# Fitting a minibinder to a Streptomyces DUF1877 protein

The site on this DUF1877 family protein from Streptomyces posed a mixed chemical problem. Its strands offered backbone hydrogen bonds, while its loops set aromatic rings beside charged groups. A 79-residue minibinder had to cover the greasy surfaces without stranding the polar ones. All structures and binding changes here were computational predictions rather than observations.

Target sequence: MRRGPDHREDTRRWPALAPALDRAIQDPDWTLDFVEEVQDESEPALAEARHFSTYKVWDLLRFLLARTEFPVNVTHGEEPFAEEQDWEYGPSRYLRPERVRLAAEALRATSYVQLVRDVDHAELTSAEVYPLGWREPSTLEWGRPWCDDLKQFIEAAARSNDAMFVWLD

Starting binder: MNFEGMTNEEIVEYLKENPPKSRKERYAVEKELSKKLLFFEIMEVQMRADEELAEENGGDYYYYSPSGLAEQKIFLLPL

A model of the two together, with the target as the first chain:
Amino acid sequence: MRRGPDHREDTRRWPALAPALDRAIQDPDWTLDFVEEVQDESEPALAEARHFSTYKVWDLLRFLLARTEFPVNVTHGEEPFAEEQDWEYGPSRYLRPERVRLAAEALRATSYVQLVRDVDHAELTSAEVYPLGWREPSTLEWGRPWCDDLKQFIEAAARSNDAMFVWLD
Amino acid sequence: MNFEGMTNEEIVEYLKENPPKSRKERYAVEKELSKKLLFFEIMEVQMRADEELAEENGGDYYYYSPSGLAEQKIFLLPL
Repeated sequence: MRRGPDHREDTRRWPALAPALDRAIQDPDWTLDFVEEVQDESEPALAEARHFSTYKVWDLLRFLLARTEFPVNVTHGEEPFAEEQDWEYGPSRYLRPERVRLAAEALRATSYVQLVRDVDHAELTSAEVYPLGWREPSTLEWGRPWCDDLKQFIEAAARSNDAMFVWLD
Repeated sequence: MNFEGMTNEEIVEYLKENPPKSRKERYAVEKELSKKLLFFEIMEVQMRADEELAEENGGDYYYYSPSGLAEQKIFLLPL
């Protein structure tokens, strides 16, 4: 039986927390193996998927959500994970189930149309939003299907009381 | 590097011969490409360079490659 140090929050307060979250916090090598295994799975419907990628849309979504004071950092996560590892784009982060539920609620009140309202592609260029090359107004529409799918994914995760592990790779 | 006078094919060949060796180098290349190309075109030439380089190396895929742009990945940790 594996036990983590007592520096973690008391998991008895959160009996619904997945064993995978406890393992992920205590064993980064297991977490990386788990992530690789899940990525190799056939793609199920979004409501049943155990992983999702915003592909390269993450910085656009970060920029758009930041304009609304969105309450949860769904693009980068909140609590750091395995800070001592050499992550390519900084340490991975996670969201506890209650934060995932709050994010789902906030996303329900949000639409991509509202997020891009009054946004000019020149703002993206001057803020150096990744990926670079936002020189035409129509490029903002690229984010719509990714945002819609992320919303669906997070809503399903919230219904299942899942935590989310978020990373840039 | 200045890509202004290059065709997309020439850009693909450049990326194959000069794969980035760091995140900083990759971003600098992307910044120069963005002066000429939209991000979809940048992704296309990077992916093409990856595919052609893999084919030339007998199917071996480079881990750190021209198309290795950061992707956000999200994994559910179930109950």

Each variant put mutations into the working design, the best binder so far, and was compared with it.

## p.Arg23Gln and p.Ser34Asn

The variant carrying p.Arg23Gln and p.Ser34Asn was inferior by the score. In the binder's second helix, Arg23 had rested against target Glu88 and Tyr89, while Ser34 had met target Leu132 and Arg135. No reliable binding geometry emerged, so the cause stayed open.

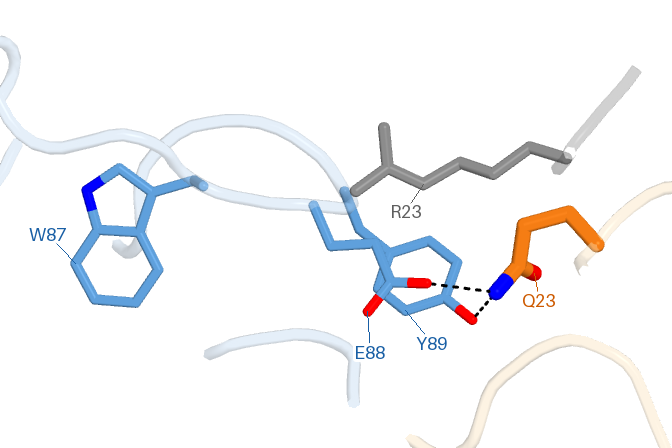
The site of p.Arg23Gln, with the old side chain gray, the new one orange, and target Trp87, Glu88 and Tyr89 blue. Here and below, any dashes link polar atoms that lie close in one sampled model; a bond that most other predictions lack is treated as absent in the text.

## p.Glu30Asn and p.Phe39Tyr

Pairing p.Glu30Asn with p.Phe39Tyr also scored as inferior. Binder Glu30 had touched target Tyr130, and Phe39, in the binder's third helix, had nestled among target Pro131, Trp134, Thr139 and Trp142. An added hydroxyl may have suited that largely nonpolar patch poorly, but the variant could not be placed with confidence.

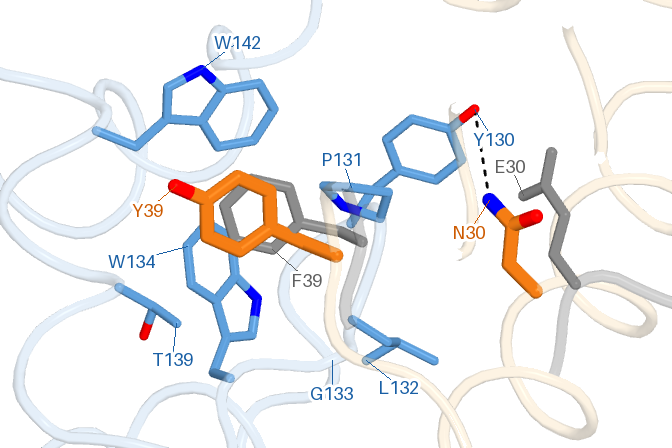
Mutations p.Phe39Tyr and p.Glu30Asn beside target Tyr130, Pro131, Trp134 and Trp142.

## p.Tyr27Ala, p.Ile74His and p.Pro78Asp

Together, p.Tyr27Ala, p.Ile74His and p.Pro78Asp proved inferior. Binder Tyr27 had covered target Tyr130 and Leu132, while binder Pro78 had only grazed the surface. Ile74, on the binder's strand, had faced target Phe153, Met164 and Val166, plausibly poor company for polar histidine. The new arrangement remained uncertain.

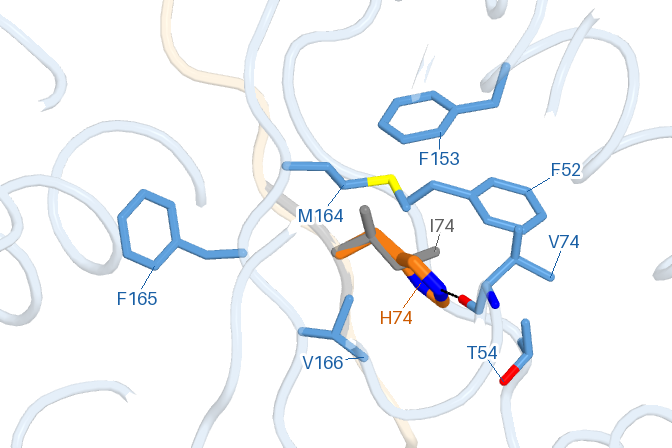
Mutation p.Ile74His among target Phe52, Phe153, Met164 and Val166.

## p.Arg23Met, p.Tyr27Phe and p.Leu79Phe

With p.Arg23Met, p.Tyr27Phe and p.Leu79Phe, the score was essentially unchanged, and the starting design stayed. Binder Met23 kept target Tyr89, binder Phe27 merely brushed target Leu132, and the terminal phenylalanine found new neighbors in target Leu21 and Pro97. These positions apparently tolerated other bulky side chains.

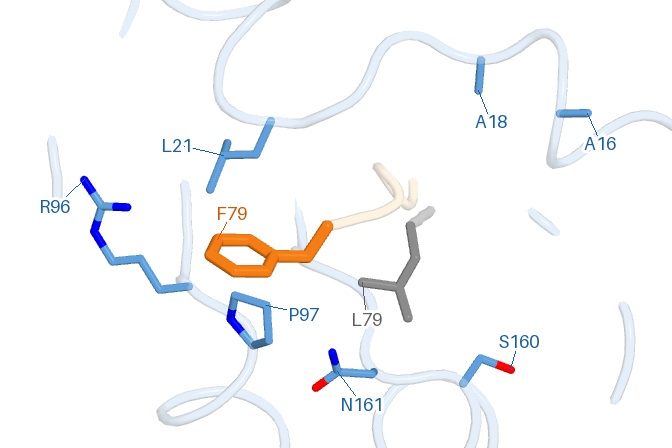
Mutation p.Leu79Phe near target Ala16, Leu21, Pro97 and Asn161.

## p.Leu38Pro and p.Gln72Asn

Introducing p.Leu38Pro and p.Gln72Asn gave an inferior variant, with no dependable placement. Binder Leu38 had leaned on target Arg135 and Glu136, and binder Gln72 had hydrogen-bonded to target Thr54 and the backbone of Thr75. Asparagine, one carbon shorter, might have fallen short of those partners, or proline might have strained the binder's loop.

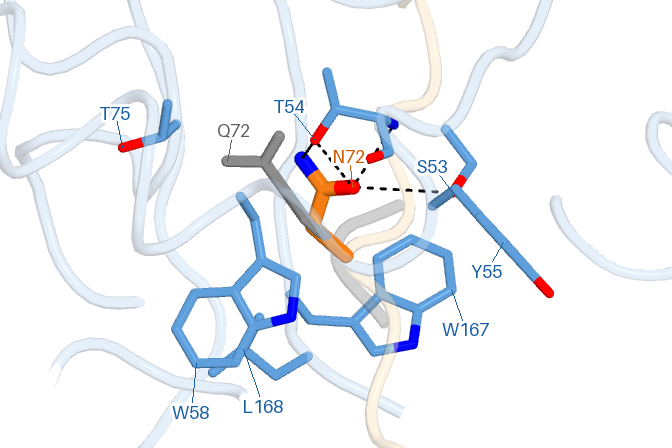
Mutation p.Gln72Asn with target Thr54, Trp58, Thr75 and Leu168.

## p.Glu30Phe and p.Leu76Asp

The combination of p.Glu30Phe and p.Leu76Asp was far inferior by the score. Binder Leu76 had lain against target Arg50, Phe153, Ala157 and Asp162, so aspartate probably brought charge to a partly greasy spot already holding an acid. Without a trustworthy geometry, the new ring's effect near target Tyr130 was unknown.

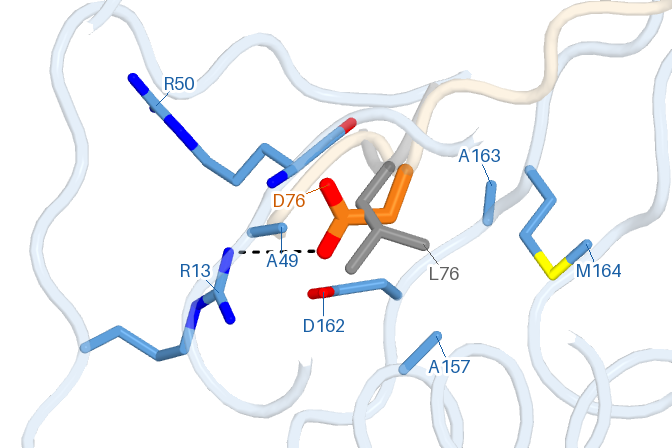
Mutation p.Leu76Asp beside target Arg50, Ala157 and Asp162.

## p.Phe39Asp and p.Phe40Leu

An inferior score followed p.Phe39Asp and p.Phe40Leu. Both binder rings had pressed on target Trp142. Burying a carboxylate there would be costly, which made position 39 a likely culprit, although the new contacts could not be established.

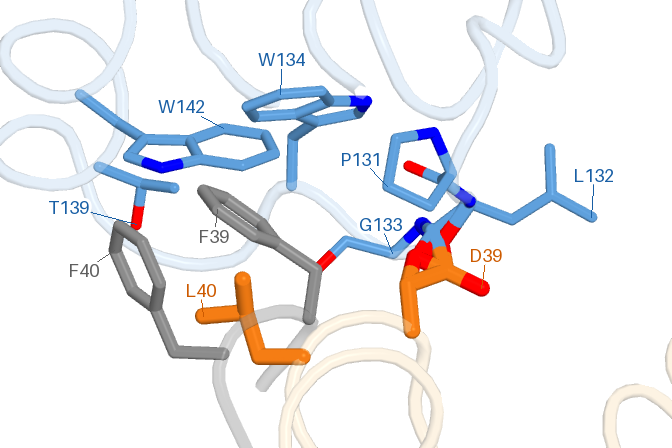
Mutations p.Phe39Asp and p.Phe40Leu near target Trp134, Thr139 and Trp142.

## p.Phe39Val, p.Ala70Gly and p.Lys73Tyr

The variant with p.Phe39Val, p.Ala70Gly and p.Lys73Tyr was far superior by the score and became the working design. Binder Val39 kept the ring's partners and added target Leu132 and Gly133, with a backbone hydrogen bond to the latter. The smaller hydrophobe perhaps let the main chains approach.

Binder Gly70 gave up packing against target Tyr89 but bonded to the backbone of target Asp169. Binder Tyr73 traded a salt bridge to that aspartate for added packing on target Ser53 and Trp167. No single mutation could be credited.

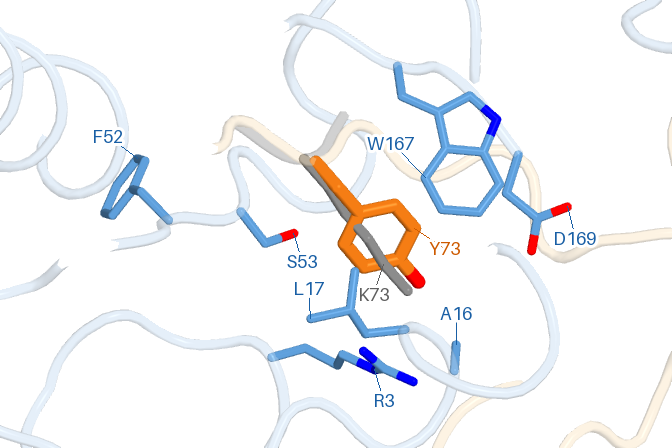
Mutation p.Lys73Tyr with target Ser53, Trp167 and Asp169.

## p.Tyr63Phe and p.Leu69Val

Against this new working design, p.Tyr63Phe with p.Leu69Val was inferior. Binder position 63 lost its faint contacts, while position 69 kept its backbone hydrogen bond to target Lys56. Those small differences explained little, though binder Glu30 also lost its hold on target Lys56 and Tyr130.

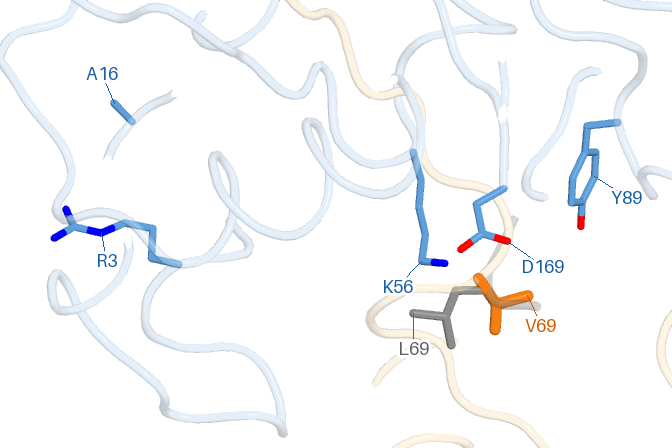
Mutation p.Leu69Val near target Lys56, Tyr89 and Asp169.

## p.Lys35Glu, p.Gly70Leu and p.Leu76Glu

Combining p.Lys35Glu, p.Gly70Leu and p.Leu76Glu yielded an inferior score. Binder Glu35 preserved a backbone bond to target Arg135. Binder Leu70 reached target Trp58, Tyr89 and Tyr130 but lost glycine's backbone bonds. Binder Glu76 lost target Phe153 and sat close to target Asp162, again suggesting that an acid was unwelcome there.

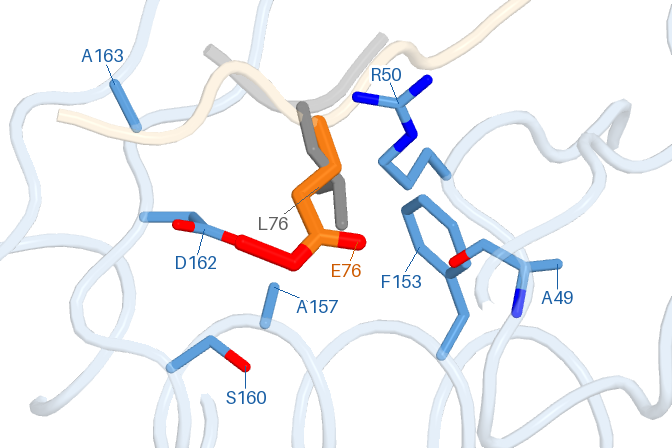
Mutation p.Leu76Glu among target Arg50, Phe153, Ala157 and Asp162.

## p.Leu69Asp and p.Ile74Gln

The pair p.Leu69Asp and p.Ile74Gln came out inferior. Binder Asp69 lost the backbone bond to target Lys56. Binder Gln74 maintained strand pairing with target Phe52 and still touched target Phe153 and Met164, but its amide presumably paid for leaving water to join those hydrophobes.

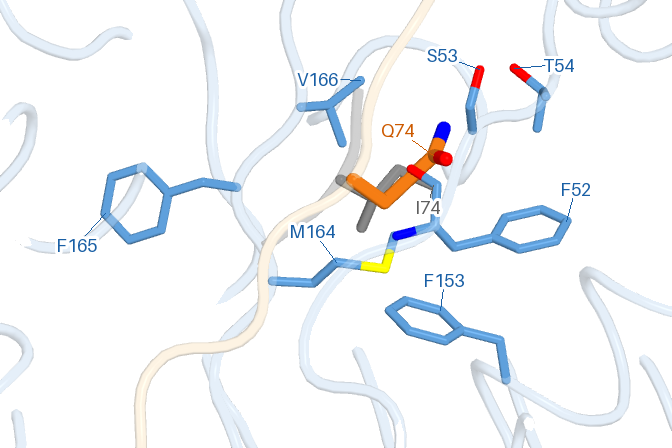
Mutation p.Ile74Gln beside target Phe52, Phe153 and Met164.

## p.Leu37Glu and p.Glu51Asn

By the score, p.Leu37Glu with p.Glu51Asn was far inferior. Binder Leu37 had only skimmed target Gly133 and Arg135, whereas glutamate formed a salt bridge with that arginine. However, the binder shifted, losing packing from its Tyr27 and the bridge from its Lys31 to target Glu128. Those losses may have outweighed the gain. Binder position 51 had no lasting target contact before or after.

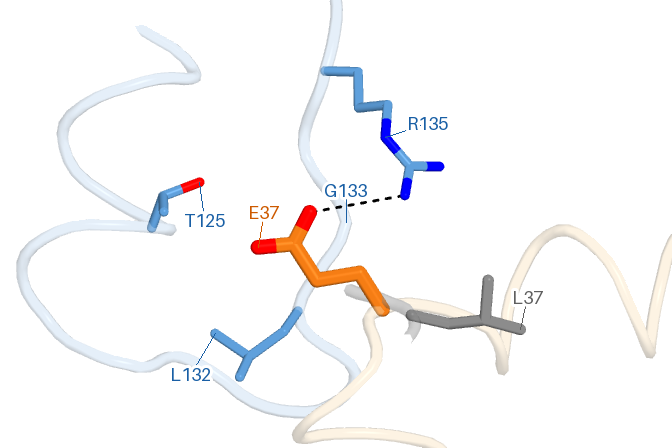
Mutation p.Leu37Glu near target Gly133 and Arg135, with the old binder overlaid on the new pose.

## p.Leu69Lys and p.Glu71Asp

Making p.Leu69Lys and p.Glu71Asp produced a superior variant, which was carried forward. Binder Lys69 lay against target Trp58 and Tyr130, where leucine had offered a backbone bond to target Lys56. Binder Asp71 formed a salt bridge with Lys56, which glutamate had only packed against in the working design. The shorter acid may have placed its charge better, though binder Glu30 lost its own bridge to that lysine.

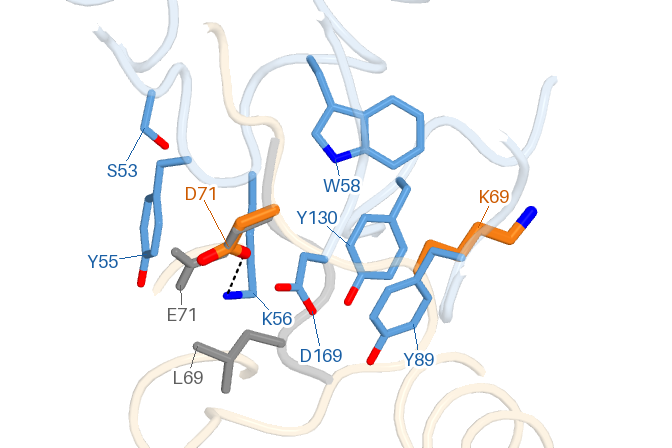
Mutations p.Glu71Asp and p.Leu69Lys with target Tyr55, Lys56, Trp58 and Tyr130.

## p.Met43Ala and p.Met47Asp

Adding p.Met43Ala and p.Met47Asp was superior by the score, and both entered the working design. In the binder's third helix, Ala43 kept target Tyr55 and Trp142 but released target Lys56. Binder Asp47, replacing a methionine with no stable contact, bridged to Lys56 and hydrogen-bonded to Tyr55. Trimming one side chain may have made room for the other.

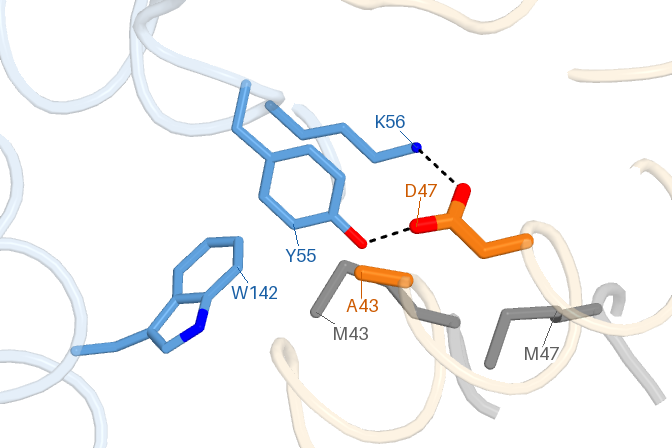
Mutations p.Met43Ala and p.Met47Asp beside target Tyr55, Lys56 and Trp142.

## p.Phe40Arg and p.Lys69Met

The variant bearing p.Phe40Arg and p.Lys69Met scored about level and was set aside. Binder Arg40 rested on target Trp142 as phenylalanine had. By now binder position 69 held target Lys56 and Asp169 through its backbone, which methionine also did.

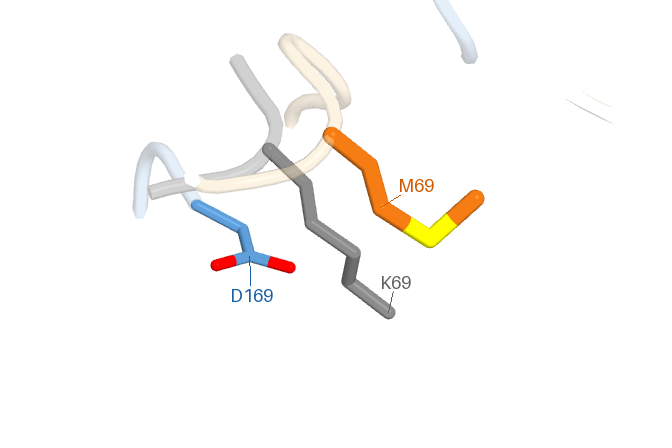
Mutation p.Lys69Met next to target Asp169.

## p.Leu37Val and p.Leu79Ala

With p.Leu37Val and p.Leu79Ala, the design was far inferior. Binder Val37 lost leucine's light contacts, and Ala79 gave up the binder's terminal packing on target Ala163. The binder moved, and its Arg23 and Tyr27 lost packing too. Either leucine might have helped to seat it.

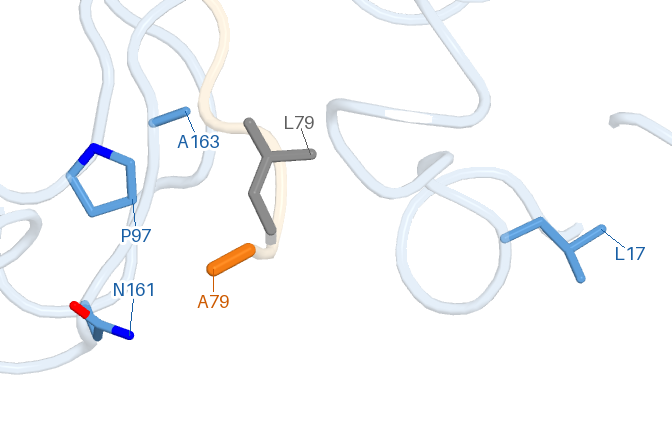
Mutation p.Leu79Ala near target Leu17, Pro97, Asn161 and Ala163.

## The accumulated mutations

The best design combined p.Phe39Val, p.Met43Ala, p.Met47Asp, p.Leu69Lys, p.Ala70Gly, p.Glu71Asp and p.Lys73Tyr. It was far superior to the start by the score, with a confidently predicted interface.

Final binder: MNFEGMTNEEIVEYLKENPPKSRKERYAVEKELSKKLLVFEIAEVQDRADEELAEENGGDYYYYSPSGKGDQYIFLLPL

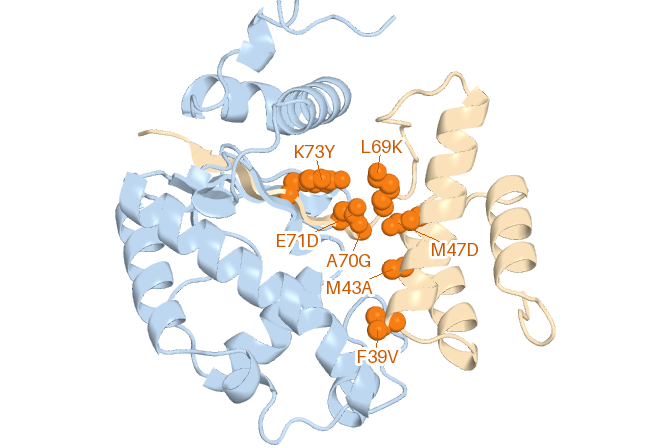
The final complex, with the target pale blue, the binder pale orange and the mutated side chains as orange spheres.

So what did this target want? The predictions favored a binder strand, positions 70 to 77, paired by its backbone with the target strands around Phe52 and Trp167. That binder strand did best with a tiny Gly70, a long polar Gln72, an aromatic Tyr73 and hydrophobes from 74 to 77, although 75 and 77 were never varied. They also favored a compact hydrophobe at binder position 39, a small residue at 43, and aspartates at 47 and 71 facing target Lys56.

The predictions disfavored variants with polar residues at binder positions 39 or 74, acids at 76, a shortened side chain at 72 or 79, or a replacement for Leu37. Because mutations always came in groups, each of these preferences remained an inference.